# Nanobody replacements against an Acetatifactor DUF302 protein

The target was a DUF302 domain-containing protein from Acetatifactor.

Target sequence: MDRLAENQYKLDININQMKKVGFKFDHELEEYVYKFPVYKYNGIPLIFCKLGIDEDTKRIWFNVCDSNNILYSPYYYKEFGKNRIIPQIEKEILKVLNKLKATKVN

Starting nanobody, numbered sequentially along the chain: EVQLVESGGGLVQPGGSLRLSCAASGYTRGIRITGWYRQAPGKGREFVAAIDRFGGKIYADSVKGRFTISRDNSKNTVYLQMNSLRAEDTAVYYCAASPRGSFSMDYWGQGTQVTVSS

Structure prediction before any mutation:
Amino acid sequence: MDRLAENQYKLDININQMKKVGFKFDHELEEYVYKFPVYKYNGIPLIFCKLGIDEDTKRIWFNVCDSNNILYSPYYYKEFGKNRIIPQIEKEILKVLNKLKATKVN
Amino acid sequence: EVQLVESGGGLVQPGGSLRLSCAASGYTRGIRITGWYRQAPGKGREFVAAIDRFGGKIYADSVKGRFTISRDNSKNTVYLQMNSLRAEDTAVYYCAASPRGSFSMDYWGQGTQVTVSS
């Protein structure tokens, strides 16, 4: 089964609703971004998800990165083999999508 | 539809530097990831570096510490700064872009030649 990918969910909310649920405007990106940890070790967040909403389609897009904004390569490259924290990362992303009330797109 | 145009390739001595540019036009709002691939004669195309819409970056092990990817959103342009160049970096460098959060690239540039030779 493939990794949880963006474009599987949509969330049709306006800017006021985005702010209310915790999206913050990123001035460098000029977009509203919801950032949250998806993996911690000894209470220290090591891997994060940044999540945004496509203005045109309302579909969710996100990345998975470390604290230095380097994409977490085991999430993106299947050839890195099995990685036991990937299911934990996906569980945390799904938990947030559910909290935000994003809906799956068939 | 997206068009990608590379520039900045050329001939350089070992240890030298080059900066590649990838200018995007068309429906650029749909681009999630922009990356660089390279292909040497008789070899397969290999991943070099990528940057996503949130500024997340990734590098192939062979270029870490020598190459830096960056983006200027106001110009819809992604850059690859290549330092400490080696003969094995000689290749045609292709810019590629994906409308998804994966490295499945839909759009490709024409390529720009980088030659590292004494």
């Amino acid at each position: 089964m493939d990794r949880l990918a963006e474009n599987q969910y949509k969330l049709d909310i306006n800017i006021n609703q985005m702010k209310k649920v915790g999206f913050k405007f990123d001035h460098e990106l000029e977009e509203y971004v919801y950032k949250f940890p998806v993996y911690k070790y000894n209470g220290i967040p090591l891997i994060f998800c940044k999540l945004g909403i496509d203005e045109d389609t309302k579909r969710i897009w996100f990345n998975v990165c470390d604290s230095n904004n380097i994409l977490y390569s085991p999430y993106y490259y299947k050839e890195f083999g099995k990685n036991r924290i990937i299911p934990q990362i996906e569980k945390e992303i799904l938990k947030v999508l559910n909290k935000l009330k994003a809906t799956k797109v068939n | 539809e997206v068009q990608l145009v590379e520039s900045g390739g050329g001939l350089v001595q070992p240890g030298g530097s080059l900066r590649l540019s990838c200018a995007a036009s068309g429906y650029t709002r749909g681009i999630r990831i922009t990356g660089w691939y390279r292909q040497a004669p008789g070899k397969g195309r290999e991943f070099v570096a990528a940057i996503d819409r949130f500024g997340g970056k990734i590098y192939a092990d062979s270029v870490k510490g020598r190459f830096t990817i960056s983006r200027d959103n106001s110009k819809n342009t992604v850059y690859l700064q290549m330092n400490s160049l080696r003969a094995e970096d000689t290749a045609v460098y292709y810019c590629a872009a994906s409308p998804r959060g994966s490295f499945s690239m839909d759009y490709w540039g024409q390529g720009t030649q980088v030659t590292v030779s004494s």

All structures and outcomes here came from computer predictions, with nothing measured in a laboratory.

## CDR2 and CDR3 beside target N63 and L71

The first candidate combined G56E and G101P, and predicted affinity fell sharply. Binder G56 in CDR2 had lightly touched target N63, N69 and L71, while G101 in CDR3 had made a backbone hydrogen bond to target E6. Glutamate adds bulk and charge, and proline restricts the backbone and removes its NH. Either could have interfered, but no reliable pose emerged to show how.

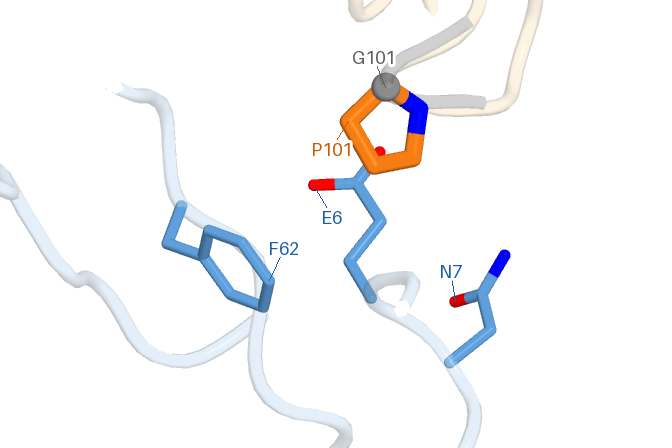
G101P, laid onto the earlier pose, near target E6, N7 and F62, with the old side chain gray, the new one orange and target residues blue. In every panel, a dashed line is a polar contact in that particular model; some don't hold up in repeat predictions, and the text doesn't count them.

D52L with F103M also gave a large predicted loss. Binder D52 had hydrogen-bonded to target N63, which a leucine side chain cannot do, and F103 had rested against target L71 and Y77. The complex could not be modelled with confidence, leaving the cause open.

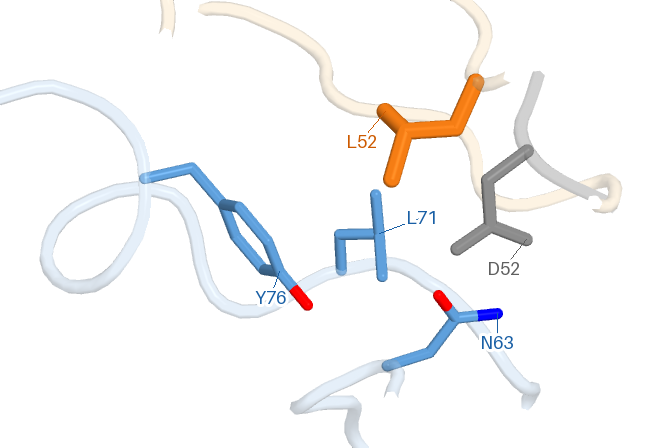
D52L with target N63, L71 and Y76.

With G56I and F103Y, the nanobody was expected to be a much weaker binder. Isoleucine put a branched side chain where glycine had sat close to the target, and tyrosine added a hydroxyl to the ring facing target L71 and Y77. Again there was no dependable pose.

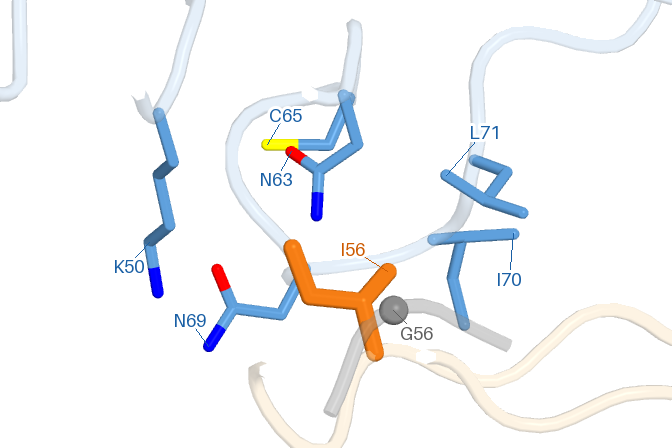
G56I with target K50, N63, C65, N69, I70 and L71.

G30S and G101I came next, and predicted affinity rose. Position 30 in CDR1 made no stable contact before or after. I101 traded glycine's hydrogen bond for packing against target L71, Y76 and Y77, plausibly a good use of a hydrophobic side chain, although it was not tested alone. Binder R32 and F54 gained hydrogen bonds to target F62 and K50, respectively, while some packing was lost elsewhere. This candidate became the current lead, carrying both replacements forward.

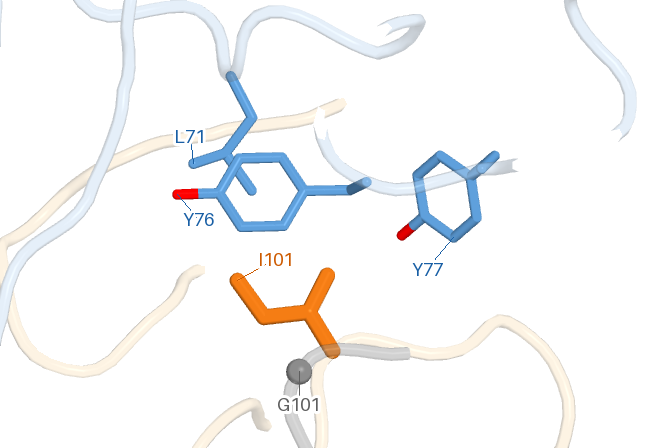
G101I, with the old binder laid onto the new pose, beside target L71, Y76 and Y77.

## The CDR2 backbone and target N69

D52M, G55L and Y59Q together were predicted to be severely damaging. In the current lead, D52 hydrogen-bonded to target N63, the G55 backbone to target N69, and Y59 lay against target I70. Methionine cannot match aspartate's hydrogen bonding, and leucine may not adopt glycine's backbone shape, but without a trustworthy pose these remained guesses.

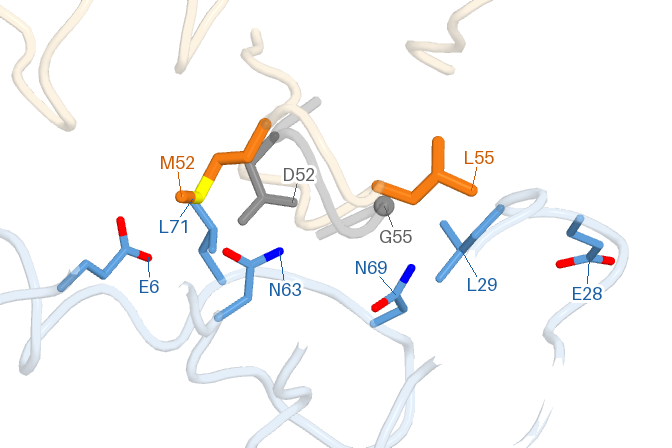
G55L and D52M with target E6, E28, L29, N63, N69 and L71.

Predicted affinity was lower for G56A with K57T. A56 packed against target N69 and L71, and T57 kept lysine's backbone-to-backbone hydrogen bonds to those residues. However, binder F54 lost its hydrogen bond to target K50, and Y59 left target I70. Even an added methyl group may have nudged the loop.

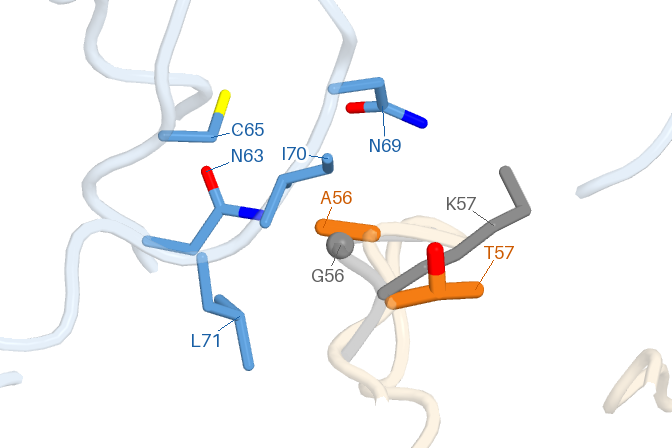
G56A and K57T with target N63, C65, N69, I70 and L71.

## The aromatic residues of the interface

S102L and F103K were predicted to be tolerated, with no clear change. Binder S102 had only grazed target Y77, whereas L102 packed against target Y76. K103 gave up phenylalanine's contact with target Y77. The two effects may have cancelled, or both may have been small. Neither replacement was kept.

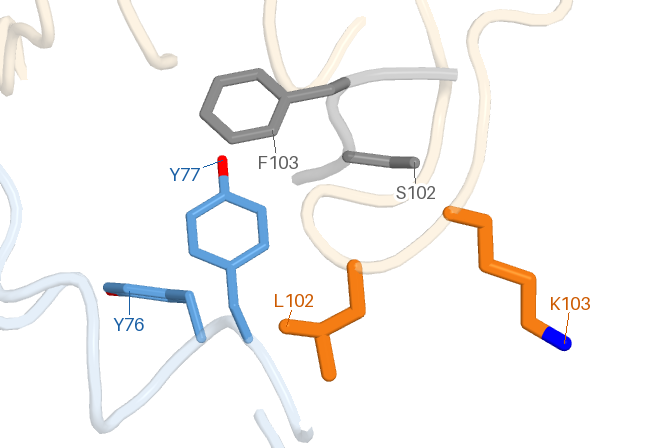
S102L and F103K beside target Y76 and Y77.

Pairing F54R with F103L produced a large predicted loss. Binder F54 had nestled among target L29, K50, L51, G52, W61, F62 and N63. Arginine kept only L29 and W61 of these and formed a salt bridge with target E31, while L103 still touched target Y77. The likely explanation was that an ion pair could not compensate for so much lost packing.

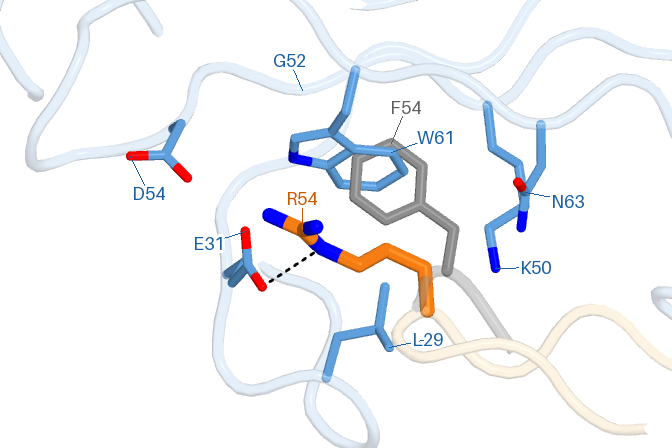
F54R with target L29, E31, K50, G52, D54, W61 and N63.

## The CDR2 glycines along target N69 and L71

Predicted affinity dropped steeply with G55N, G56N and F103G. Both CDR2 glycines, which lay against target N69, gained polar side chains, and the ring contacting target Y77 disappeared. No credible pose remained to separate these effects.

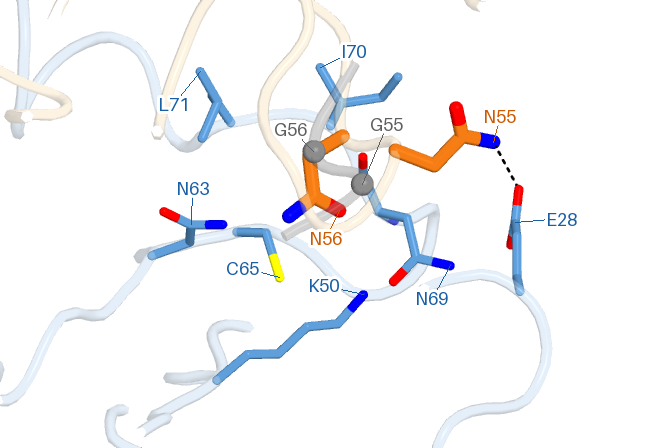
G56N and G55N with target E28, K50, N63, C65, N69, I70 and L71.

The G56V and S102G candidate was likewise expected to bind much more weakly, and its pose was uncertain. Binder S102 had hardly touched the target, so suspicion fell on valine, which might crowd target N63, C65, N69 and L71 or strain the loop.

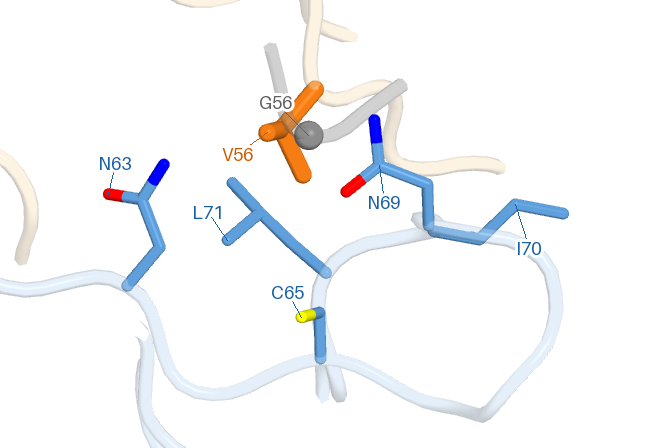
G56V with target N63, C65, N69, I70 and L71.

## Around target W61

R32N with I58L brought a predicted gain. Binder R32 had formed a salt bridge with target E6 and a hydrogen bond to the target F62 backbone. N32 lost both but stayed against target W61. In CDR2, position 58 moved from target Y77 to L71 and S73. The pose shifted, bringing binder I33 onto target Y76, F54 onto V33 and I101 onto F62. Better overall seating may have outweighed the lost polar contacts, and both replacements entered the current lead.

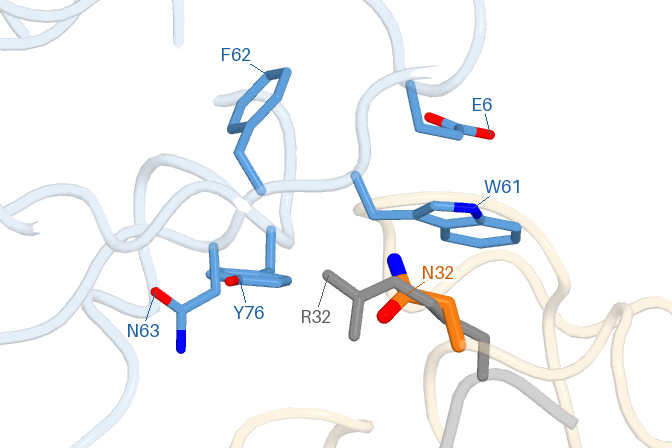
R32N with target E6, W61, F62, N63 and Y76.

F54M and L58V left predicted affinity about the same. M54 retained target V33, K50, F62 and N63 and added a backbone hydrogen bond to K50, though it lost other neighbours, including W61. V58 kept target L71 but not S73. Methionine's long, nonpolar side chain apparently stood in adequately for the ring. The current lead was unchanged.

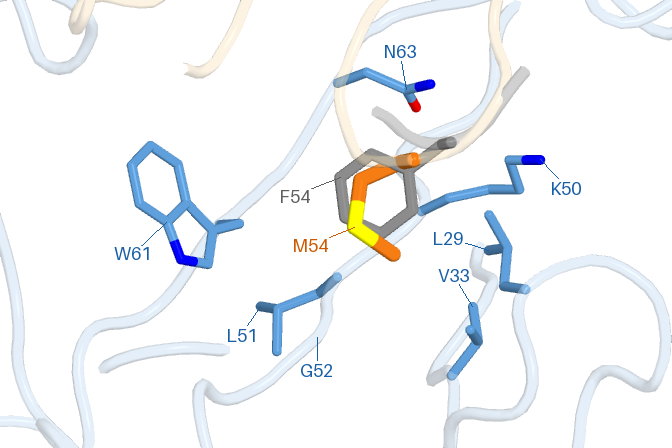
F54M with target L29, V33, K50, L51, G52, W61 and N63.

The combination of K57T, P99L and S102T was predicted to be advantageous. T57 preserved the backbone pairing with target N69 and L71, and L99 only brushed target R59 and W61, much as proline had brushed W61. T102, with one more methyl than serine, packed against target Y76. Meanwhile binder I101 left target Y75 and Y76 for A5 and W61. CDR3 may have settled more favorably, though no single replacement could be credited. All three passed into the current lead.

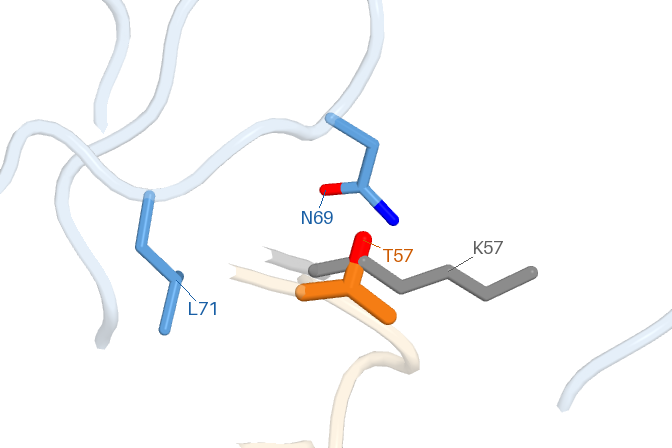
K57T beside target N69 and L71.

I101S with F103L made no clear difference to predicted affinity and was not adopted. S101 lost target W61 but still touched A5 and F62 and hydrogen-bonded to both backbones. L103 kept only target Y76, releasing L71 and Y77. Binder N32 gained hydrogen bonds to target F62 and N63, so polar contacts perhaps offset the reduced packing.

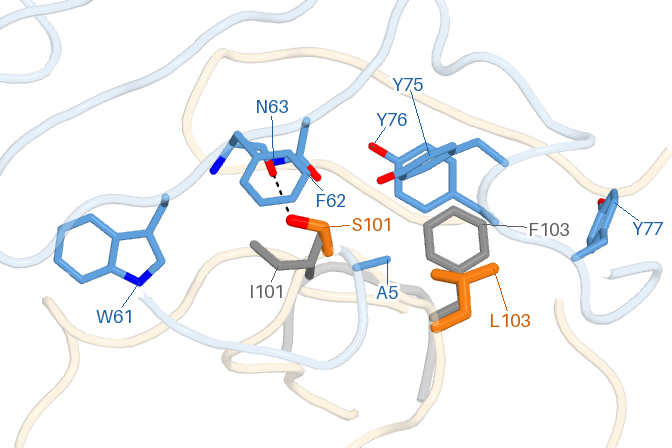
I101S and F103L with target A5, W61, F62, N63, Y75, Y76 and Y77.

## CDR1, the tip of CDR2 and their target neighbours

For R29I with G56R, predicted affinity was far lower. Binder R29 had formed salt bridges with target D54 and D56, which isoleucine cannot make, and arginine introduced a long, charged side chain beside target N63, N69 and L71. The prediction gave no convincing pose, and either replacement could have been responsible.

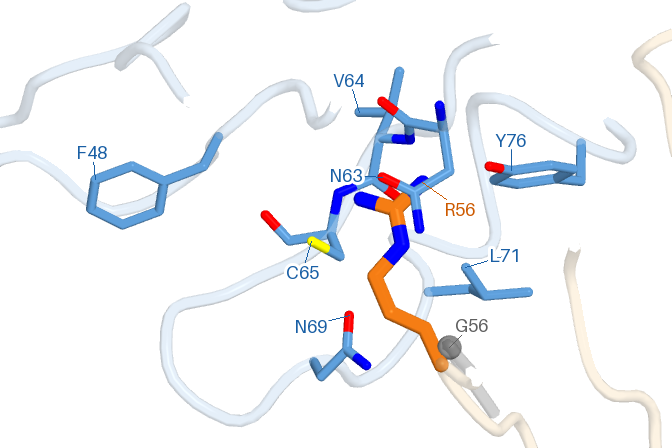
G56R, laid onto the earlier pose, with target F48, N63, V64, C65, N69, L71 and Y76.

F54A, G56L and I101M yielded what was expected to be a weaker binder. A54 kept only target W61 from phenylalanine's many neighbours. L56 did fit against target C65, N69 and L71, but binder G55 and T57 lost their backbone hydrogen bonds to N69. M101 preserved isoleucine's packing and added a backbone bond to target A5. The trouble probably lay in CDR2, with its emptied pocket and disturbed backbone pairing.

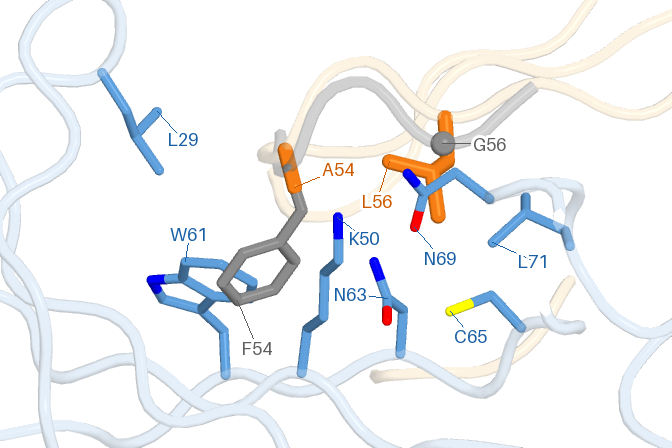
F54A and G56L with target L29, K50, W61, N63, C65, N69 and L71.

A large predicted loss followed F54S and L58K. Both swapped hydrophobic side chains for polar ones, at the pocket around target W61 and on the surface at target L71 and S73. Lost packing was a reasonable inference, though no reliable pose was available to check it.

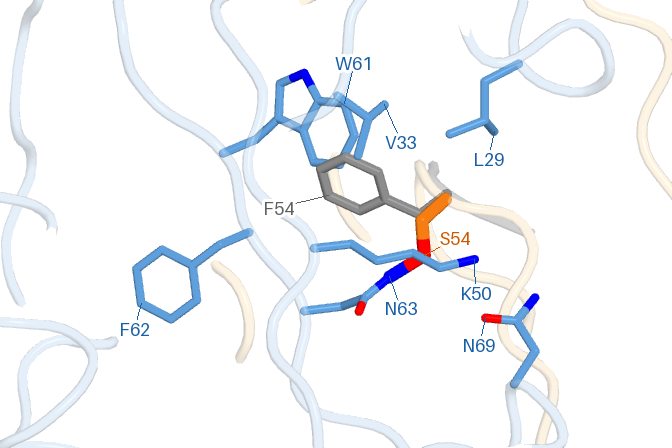
F54S with target L29, V33, K50, W61, F62, N63 and N69.

With R53D and I101S, predicted affinity fell. Binder R53 had leaned on target W61, whereas D53 put a negative charge near target E31. S101 repeated its earlier hydrogen bonds to target A5 and F62, and binder K75 and R100 gained salt bridges to target E31 and E6, respectively. Since I101S had been tolerated alongside F103L, repulsion and lost packing at position 53 were the likelier cause.

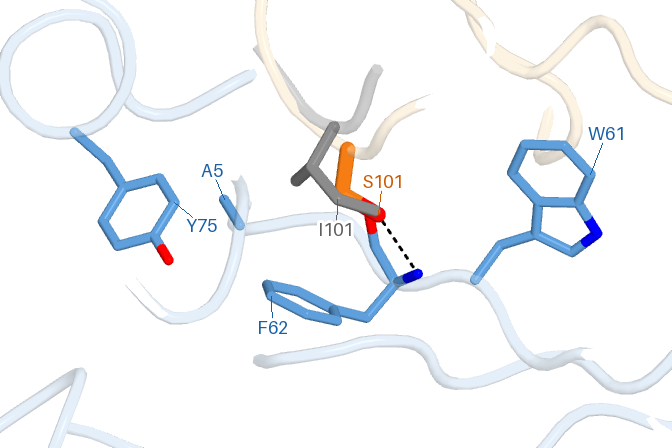
I101S with target A5, W61, F62 and Y75.

## What the target wants from a binder

The best design carried G30S, R32N, K57T, I58L, P99L, G101I and S102T. It had a confidently modelled interface and far higher predicted affinity than the start.

Final nanobody: EVQLVESGGGLVQPGGSLRLSCAASGYTRSINITGWYRQAPGKGREFVAAIDRFGGTLYADSVKGRFTISRDNSKNTVYLQMNSLRAEDTAVYYCAASLRITFSMDYWGQGTQVTVSS

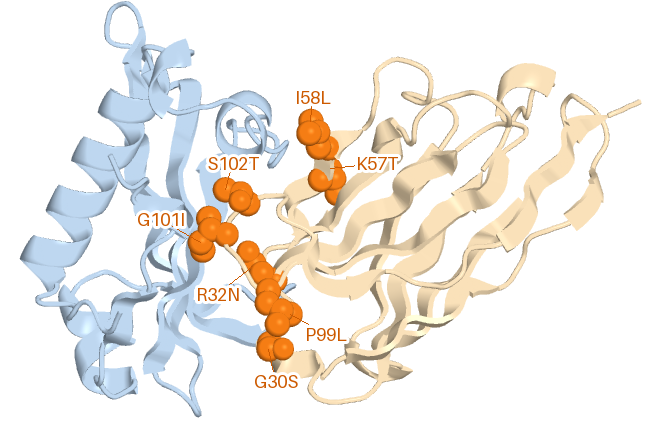
The final complex, with the target pale blue, the binder pale orange and side chains that differ from the start as orange spheres.

The predictions favor an interface centred on CDR2. Binder position 54 wants a large hydrophobic side chain, phenylalanine or possibly methionine, in the pocket that includes target V33, K50, W61 and F62. The backbones at binder positions 55 and 57 should reach target N69, with 57 also pairing to L71. Binder D52 supplies a hydrogen bond to target N63, and an aliphatic side chain at 58 covers target L71.

Around this core, the predictions favor keeping binder R29 opposite target D54 and D56, and N32 and R53 against target W61. CDR3 was more forgiving. I101 against target A5, W61 and F62, with T102 and F103 on target Y76, served well, but some smaller or polar alternatives were tolerated.

The predictions argue against small or charged residues at binder position 54, nonpolar ones at 52, a negative charge at 53 and any replacement of G55 or G56. Every candidate that altered either glycine lost predicted affinity. Because replacements always came in groups, these preferences remain inferences from recurring patterns.